Biochemist: Which surface does this antibody cover? The target is the carrier domain of the reducing polyketide synthase PksF from Alternaria solani, and the binder is an Fv. Residues are numbered sequentially along each chain.

Target sequence: QATDIVVEAIQTQLSSLLVVSKDDIDSQRAIYRYGVDSLVAVEMRNWFSKAIGADVGTADIMSDISIWLLAVKVAGKS

Starting antibody, heavy-chain and light-chain variable domains: VH: EVQLVESGGGLVKPGGSLRLSCAASGFTFSDAQMNWVRQAPGKGLEWVGRINTKAAGAPTDYAAPVKGRFTISRDDSKNTLYLQMNSLKSEDTAVYYCTTYEVDEDTGEPVQYWGQGTLVTVSS VL: QSVLTQPPSVSGAPGQRVTISCTGSSSNSGIGGYLYWYQQLPGTAPKLIIYGKNKRPSGVPDRFSASKSGPSASLAITGLQAEDEADYYCQSNQANGEYLVVFGTGTKVTVL

Predicted starting complex, target first:
């Protein structure tokens, strides 16, 4: 339940930042697969801190773990 | 001062192999995602591929024309990025650049670095 | 392979405004990912001049600006100066489900 809320939030934020349809963002893919580089990763980290209250490092955002797995980690921290 | 220095370019026959190196200094190489970009003489820029940090599992991605023939690797103990090029074709003739972004994590401002490039010529 | 299409060349007199378009080659809803613009002076490596939506790295004059509208993006150079004579490239991601990096075809700016 909490994981699903975080997945939805990540999908919405990526859609806004990357001009990619929210419907095209598959939770089984890594964030970086949508063209996230170091610049976007810093913006995502700041967004996680401000909007979600989670301290997510740029290394995790840039990793090849899925959006779902990242959301599990974030939901477990909050 | 950040420096990226490519080496290993040269003349090679079609079907041959070549390994390029990119020596990095002046920044924390282990924290950086690295890219290879090429430019054929008199032509535009073409992205070749990238490698992420070892902390992120060092995943790689490649442009379609080189996928399966080129391999990007990194040696963080030597601050060196590599491009192994196999099954070379005449259309691989280009100056090859390594490049990276450093981002000030407090301000989000990028500084992008490019090497001077190394020329690879694939010709009979 | 997918490319971002740019005009091969544009020209203007000193002080004028020139614009460079950048358009995806497929019928997608826009250019994916962040949009970047590079200047390449003759005999040198490219230099980043625009990142994000319309942000300039330190040291890049404010006469360089960028915009994006639907499937197209544009770089504008106002107050054109002789030192602006260079090749210019846009860069974004392919909007084809893989989102790999793609550069534009390049535009030579000539100052008359």
């Amino acid at each position: 339940q909490a994981t699903d809320i975080v997945v939805e939030a990540i999908q919405t934020q990526l859609s806004s930042l990357l001009v990619v349809s929210k419907d095209d963002i598959d939770s089984q893919r890594a964030i970086y697969r949508y063209g996230v580089d170091s610049l976007v990763a810093v913006e995502m980290r700041n967004w996680f801190s401000k909007a979600i209250g989670a301290d997510v490092g740029t290394a995790d955002i840039m990793s090849d773990i899925s959006i779902w797995l990242l959301a599990v980690k974030v939901a477990g921290k909050s | 001062e950040v420096q990226l220095v490519e080496s290993g370019g040269g003349l090679v026959k079609p079907g041959g192999s070549l390994r390029l190196s990119c020596a990095a200094s002046g920044f924390t190489f282990s924290d950086a995602q690295m890219n290879w970009v090429r430019q054929a003489p008199g032509k535009g820029l073409e992205w070749v591929g990238r490698i992420n940090t070892k902390a992120a599992g060092a995943p790689t991605d490649y442009a379609a024309p080189v996928k399966g023939r080129f391999t990007i690797s990194r040696d963080d103990s030597k601050n060196t990025l590599y491009l192994q090029m196999n099954s070379l074709k005449s259309e691989d003739t280009a100056v090859y650049y390594c490049t990276t972004y450093e981002v000030d994590e407090d301000t989000g401002e990028p500084v992008q670095y490019w090497g001077q490039g190394t020329l690879v010529t694939v010709s009979s | 392979q997918s490319v971002l299409t740019q005009p091969p060349s544009v020209s203007g007199a000193p002080g004028q405004r020139v614009t460079i378009s950048c358009t995806g080659s497929s019928s997608n809803s826009g250019i994916g990912g962040y949009l970047y613009w590079y200047q390449q002076l003759p005999g040198t490596a490219p230099k980043l001049i625009i990142y994000g939506k319309n942000k300039r790295p330190s040291g890049v004059p404010d006469r360089f600006s960028a915009s994006k509208s639907g499937p197209s993006a544009s770089l504008a150079i106002t107050g054109l100066q002789a030192e602006d004579e260079a090749d210019y490239y846009c860069q974004s991601n392919q909007a084809n489900g893989e989102y790999l990096v793609v550069f534009g075809t390049g535009t030579k700016v000539t100052v008359l």

Structural biologist: It covers a mostly greasy patch with charges around it. Heavy-chain CDR-H3 lies over target Leu39 and Val42, with Glu105 paired to target Arg45. The light-chain tyrosines 34, 36 and 51 crowd target Leu39, and light-chain Lys55 pairs with target Glu43. Heavy-chain Gln33 and Asn52 reach target Met62. All the structures, and every verdict on binding, are computed; no experiment has checked them.

Biochemist: Take heavy-chain Tyr101His + Val103Arg, both in CDR-H3. An aromatic ring becomes a smaller, polar one, and a small greasy side chain becomes a long cationic one. How does this mutant compare with the starting baseline?

Structural biologist: It is level by the score, so the baseline stays. Tyr101 packs on target Leu39; His101 keeps that and adds a hydrogen bond to target Asp37. Val103 packs on target Val42, whereas Arg103 sits close to target Arg45. A gain at one position may offset the like charges at the other, but the pair can't be separated.

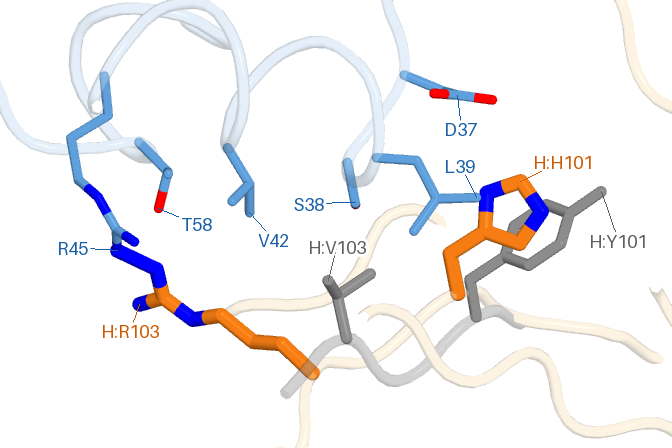
Heavy-chain Tyr101His and Val103Arg near target Asp37, Leu39, Val42 and Arg45, with old side chains gray, new ones orange and target residues blue. The close-ups each come from a single predicted structure, whose polar contacts are dashed; the description keeps to bonds found in a majority of the models.

Biochemist: Next, heavy-chain Gln33Asp in CDR-H1, which swaps a neutral polar side chain for a shorter, acidic one.

Structural biologist: This mutant is superior by the score and becomes the baseline. Its own contacts don't explain why: Gln33 packs on target Met62, while Asp33 only grazes Met62 and Ser38. Elsewhere, heavy-chain Arg50 gains a hydrogen bond to target Tyr32 and Asn52 packs on that ring, while light-chain Tyr34 lets go of target Leu39. The benefit may come through those neighbors.

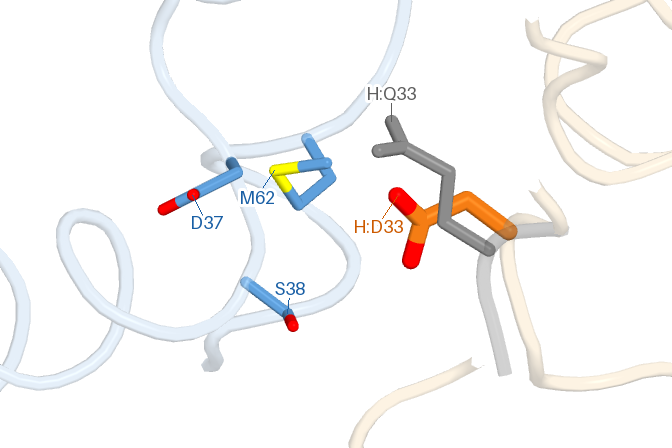
Heavy-chain Gln33Asp with target Asp37, Ser38 and Met62.

Biochemist: On the Asp33 baseline, what does heavy-chain Gly108Leu do? It puts a bulky greasy side chain into CDR-H3.

Structural biologist: It makes no real difference by the score, and the baseline is unchanged. Gly108 is only marginally near target Val42; Leu108 packs on it. Heavy-chain Val103 and light-chain Tyr34 also pick up target Leu39, and Asp33 hydrogen-bonds to target Ser38. Why these extra contacts bring no predicted gain isn't clear from the structure.

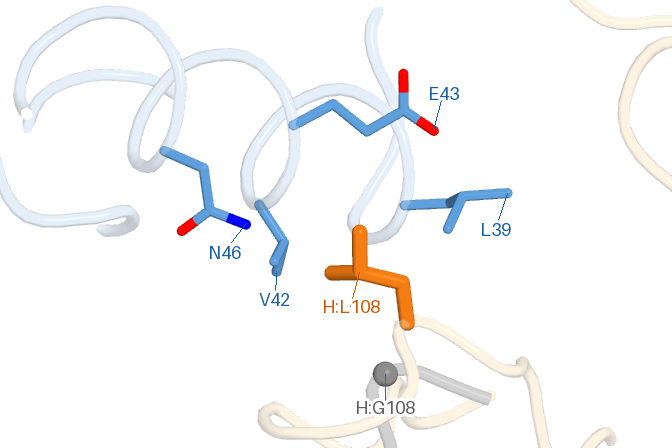
Heavy-chain Gly108Leu, the old binder laid onto the new pose, with target Leu39, Val42, Glu43 and Asn46.

Biochemist: Light-chain Tyr34Lys, in CDR-L1, trades an aromatic ring for a flexible cation. Target Glu43 is in the neighborhood.

Structural biologist: The mutant is expected to be a weaker binder, so the baseline holds. Tyr34 packs on target Leu17, Val40 and Glu43 and hydrogen-bonds to Glu43. Lys34 still packs on Val40, and on Leu18, but its side chain bonds to the backbone of target Gly35 and makes no contact with Glu43. The lost ring packing, with no salt bridge in return, may be the cost.

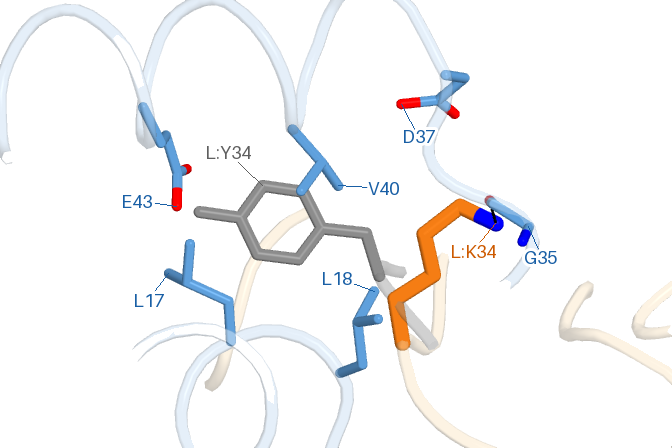
Light-chain Tyr34Lys with target Leu17, Leu18, Gly35, Val40 and Glu43.

Biochemist: Now heavy-chain Glu105Asp + light-chain Leu35Val. The first shortens an acid in CDR-H3, and the second trims a greasy residue in CDR-L1.

Structural biologist: That pair is inferior by the score, and the baseline stands. Residue 105 is only loosely near target Arg45 with either acid, and residue 35 has no steady target contact before or after. What disappears is heavy-chain Arg50's hydrogen bond to, and packing on, target Tyr32. The pair alone can't say which change is responsible.

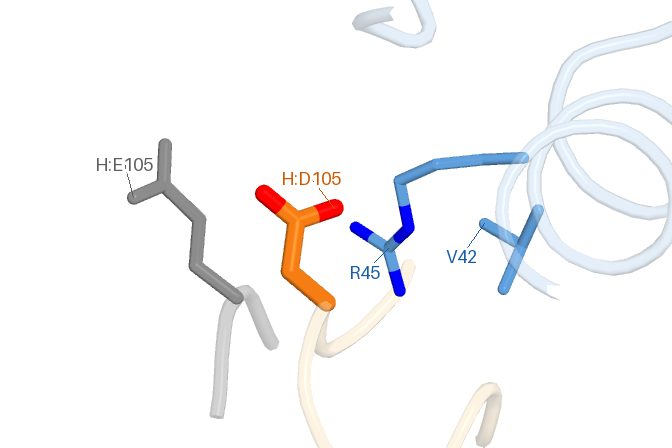
Heavy-chain Glu105Asp with target Val42 and Arg45.

Biochemist: And light-chain Leu35Val by itself, on the same baseline?

Structural biologist: Also expected to be a weaker binder; nothing is carried forward. So Leu35Val is enough to do harm without Glu105Asp. Again residue 35 doesn't touch the target. Light-chain Asn93 gains a hydrogen bond to the backbone of target Gly35, while heavy-chain Asn52 loses its packing on target Tyr32. Perhaps the smaller side chain supports the loop less well, but the contacts don't prove it.

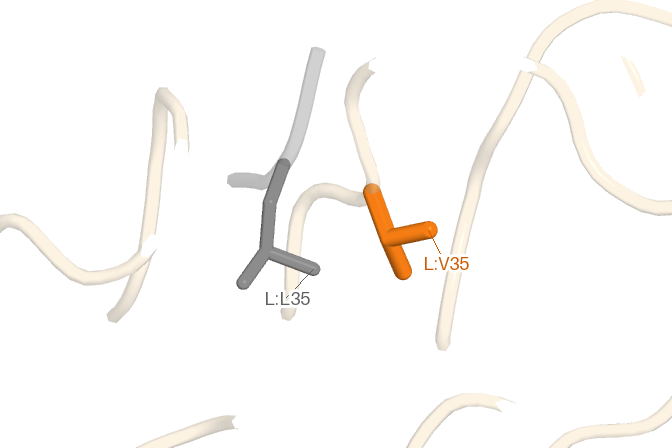
Light-chain Leu35Val, with no target residue close enough to be drawn.

Biochemist: Heavy-chain Val103Trp + light-chain Ile31Phe puts larger, aromatic side chains in CDR-H3 and CDR-L1.

Structural biologist: The mutant matches the baseline by the score and doesn't replace it. Val103 packs on target Val42; Trp103 covers both Leu39 and Val42. Light-chain Phe31, like Ile31, makes only glancing contact, now with target Leu18 and Val19, and light-chain Lys68 packs on Val19. Extra greasy surface is tolerated here, without predicted benefit.

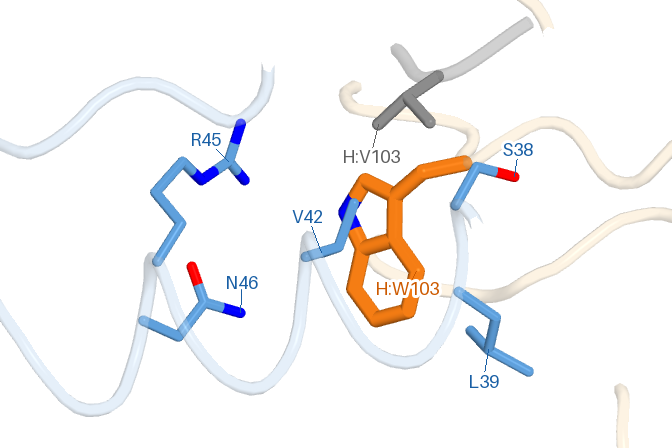
Heavy-chain Val103Trp with target Ser38, Leu39, Val42, Arg45 and Asn46.

Biochemist: Consider heavy-chain Arg50Lys + Tyr101Leu, one change in CDR-H2 and one in CDR-H3. The cation is kept; the ring is not.

Structural biologist: This one is superior by the score, and both changes enter the baseline. Lys50 still packs on target Tyr32 but gives up Arg50's hydrogen bond. Tyr101 packs on target Leu39; Leu101 packs on Asp37 instead, and its backbone hydrogen-bonds to target Ser38. Heavy-chain Val103 now also packs on Leu39. The smaller residue 101 may let the loop sit closer, though credit can't be divided between the two.

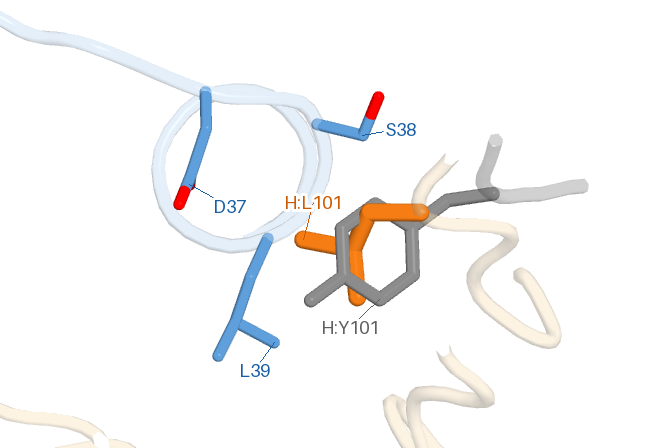
Heavy-chain Tyr101Leu with target Asp37, Ser38 and Leu39.

Biochemist: From that baseline, heavy-chain Lys50Arg + light-chain Tyr51Arg restores the earlier arginine and adds another in the light-chain framework.

Structural biologist: It is far inferior by the score, so the baseline stays. Arg50 still packs on target Tyr32. Arg51 keeps Tyr51's packing on target Leu39 and even gains a salt bridge with Glu43. Yet the pose shifts, and heavy-chain Glu105 loses its salt bridge with target Arg45. One new ion pair evidently doesn't make up for the disruption, and neither change can be blamed alone.

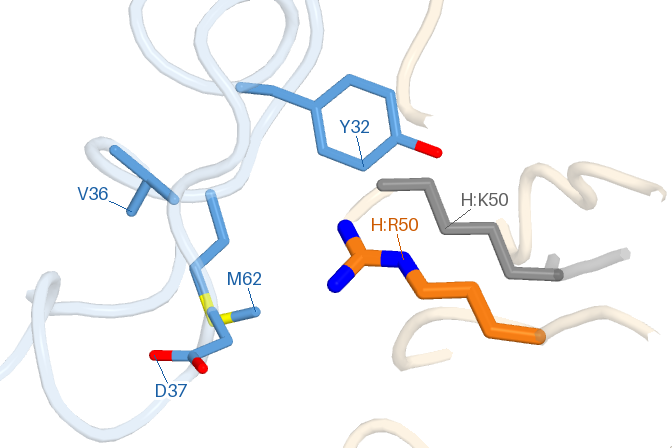
Heavy-chain Lys50Arg with target Tyr32, Val36, Asp37 and Met62.

Biochemist: Heavy-chain Val103Gly removes the side chain at that CDR-H3 position altogether.

Structural biologist: The mutant is expected to be a weaker binder, and the baseline is kept. Val103 packs on target Ser38, Leu39 and Val42; Gly103 merely brushes Ser38. The pose shifts, heavy-chain Glu105 loses target Arg45 and Lys50 loses Tyr32, although heavy-chain Ala56 gains packing on Ala59 and Met62. Missing greasy contact is the likely reason.

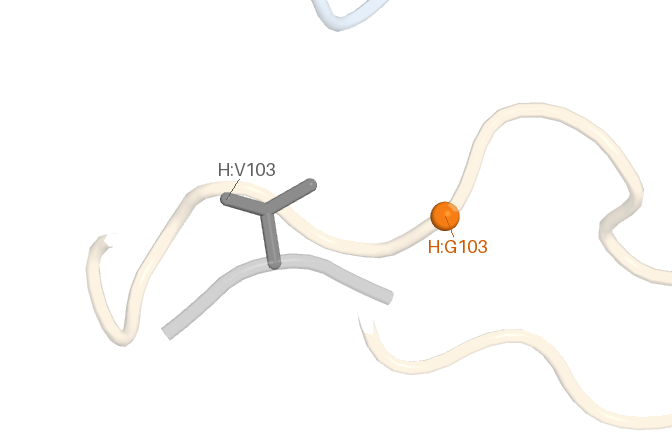
Heavy-chain Val103Gly, the old binder laid onto the new pose, with no target residue close enough to be drawn.

Biochemist: Heavy-chain Lys50Ile + light-chain Tyr36Asn takes a charge from CDR-H2 and a ring from CDR-L1.

Structural biologist: Far inferior by the score; the baseline remains. Lys50 packs on target Tyr32, but Ile50 just skims Thr58. Tyr36 hydrogen-bonds to target Asp37 and packs on Leu39, while Asn36 is barely near Asp37. The pose moves, and heavy-chain Asn52 loses both Tyr32 and its bond to the backbone of Met62. Both positions lose contacts, so the blame may be shared.

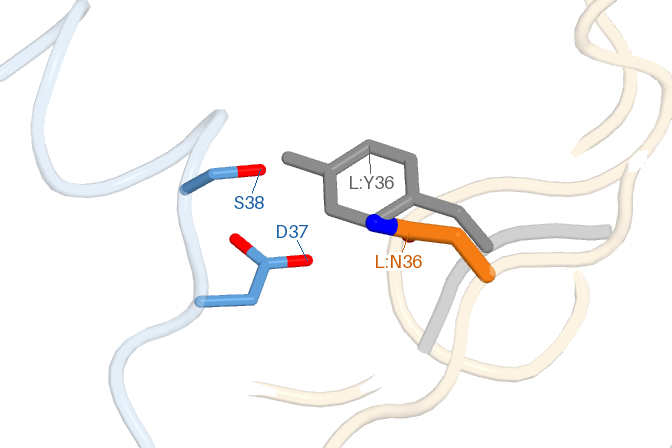
Light-chain Tyr36Asn, the old binder laid onto the new pose, with target Asp37 and Ser38.

Biochemist: Light-chain Ile31Leu + Tyr34Lys, both in CDR-L1, brings lysine 34 back, now with Lys50 and Leu101 in the heavy chain.

Structural biologist: Here the mutant is superior by the score and becomes the baseline. Tyr34 packs on target Leu17, Leu39 and Val40. Lys34 keeps the last two and forms a salt bridge with Glu43, the partner it missed in the earlier lysine mutant. Leu31 only grazes target Val19. Opposite charges meeting probably helps, but Ile31Leu and the altered background may matter too.

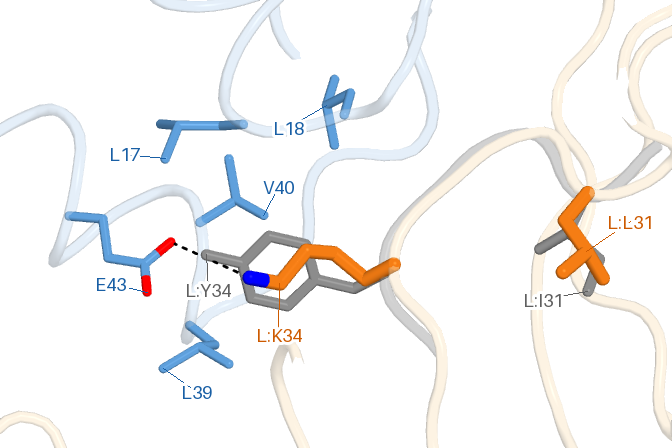
Light-chain Ile31Leu and Tyr34Lys with target Leu17, Leu18, Leu39, Val40 and Glu43.

Biochemist: Light-chain Gly33Leu + Tyr51Arg puts a bulky residue in CDR-L1 and a cation in the framework.

Structural biologist: It is far inferior by the score, and the baseline stays. Gly33 lies lightly against target Leu18 and Val19, and Tyr51 packs on Leu39. For the mutant, the prediction settles on no trustworthy arrangement, so its new contacts can't be read. Bulk at 33 may clash, but the changes aren't separable.

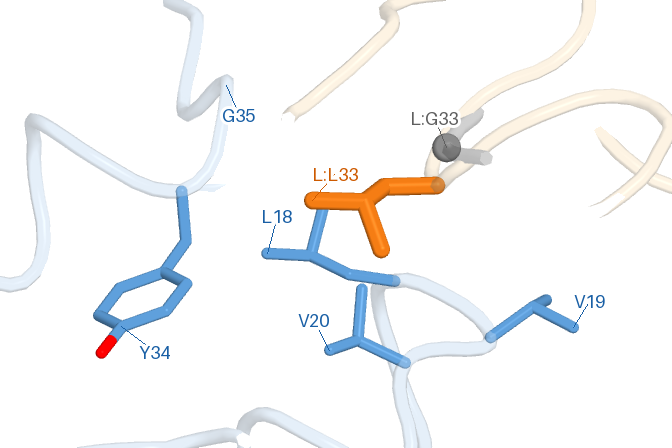
Light-chain Gly33Leu, the mutant laid onto the earlier design's pose, with target Leu18, Val19, Val20, Tyr34 and Gly35.

Biochemist: Heavy-chain Leu101Tyr + light-chain Tyr99Phe returns a ring to CDR-H3 and strips a hydroxyl in CDR-L3.

Structural biologist: The mutant is expected to be a much weaker binder and is set aside. Leu101 packs on target Asp37 and its backbone bonds to Ser38; Tyr101 has only faint contact there. Phe99 retains Tyr99's packing on target Val20 and Tyr34 and adds Arg33. Light-chain Lys34 loses Glu43, though Lys55 picks it up. The poor fit at 101 is the more visible loss, not a proven cause.

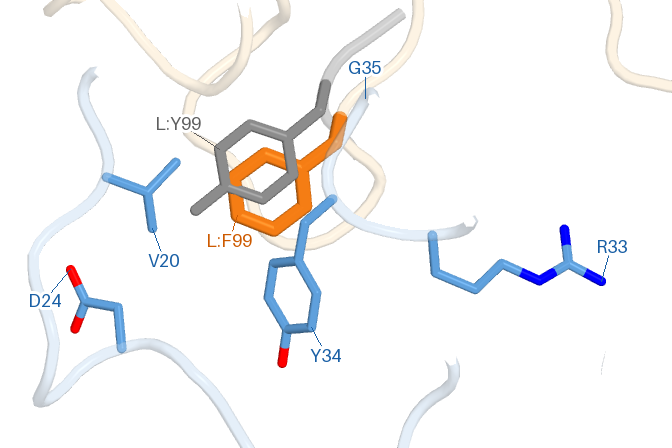
Light-chain Tyr99Phe with target Val20, Asp24, Arg33, Tyr34 and Gly35.

Biochemist: Heavy-chain Leu101Asp, alone, puts a short acid at that same CDR-H3 position.

Structural biologist: It is superior by the score and becomes the baseline. Leu101 packs on target Asp37, with a backbone bond to Ser38. Asp101 packs on Ser38 and its side chain hydrogen-bonds to both the side chain and the backbone of that serine. The backbone of heavy-chain Glu102 bonds to Ser38 as well. A small polar side chain plausibly suits a serine better than a greasy one.

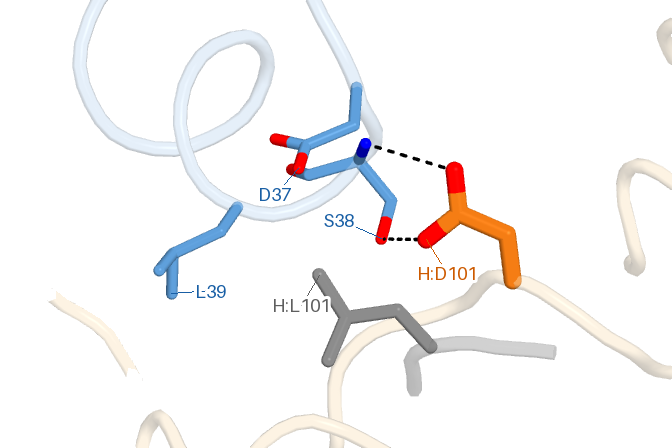
Heavy-chain Leu101Asp with target Asp37, Ser38 and Leu39.

Biochemist: Which design is best overall, and what does it contain?

Structural biologist: This last mutant is the best, and far superior to the start by the score. It carries heavy-chain Gln33Asp + Arg50Lys + Tyr101Asp and light-chain Ile31Leu + Tyr34Lys.

Final antibody, heavy-chain and light-chain variable domains: VH: EVQLVESGGGLVKPGGSLRLSCAASGFTFSDADMNWVRQAPGKGLEWVGKINTKAAGAPTDYAAPVKGRFTISRDDSKNTLYLQMNSLKSEDTAVYYCTTDEVDEDTGEPVQYWGQGTLVTVSS VL: QSVLTQPPSVSGAPGQRVTISCTGSSSNSGLGGKLYWYQQLPGTAPKLIIYGKNKRPSGVPDRFSASKSGPSASLAITGLQAEDEADYYCQSNQANGEYLVVFGTGTKVTVL

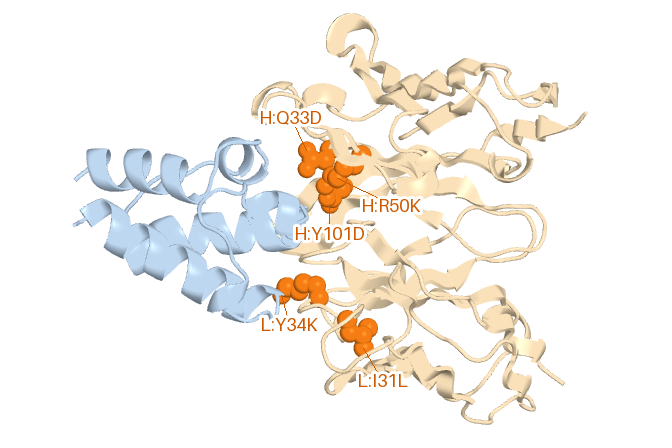
The whole final complex, target pale blue and binder pale orange, with the side chains that differ from the start as orange spheres.

Biochemist: So what does this target want from a binder?

Structural biologist: At heavy-chain 101, the predictions favor a short acid facing target Ser38. At heavy-chain 103 they favor a greasy side chain over target Leu39 and Val42: valine serves, tryptophan adds nothing, and glycine is costly. Heavy-chain Asp33 is favored too, for reasons the contacts leave open. Charges should meet their opposites: heavy-chain Glu105 with target Arg45, and light-chain Lys34 with target Glu43, though that lysine is favored only in the later background, alongside Leu31. Heavy-chain Lys50 lies well on target Tyr32. Light-chain Leu35 is worth keeping even though it never touches the target. Light-chain Gly33, Tyr36 and Tyr51 also look best left alone, with less certainty, because each was changed only alongside another residue. What to avoid is losing the greasy center, or assuming that one added contact, even a salt bridge, pays for a shifted pose.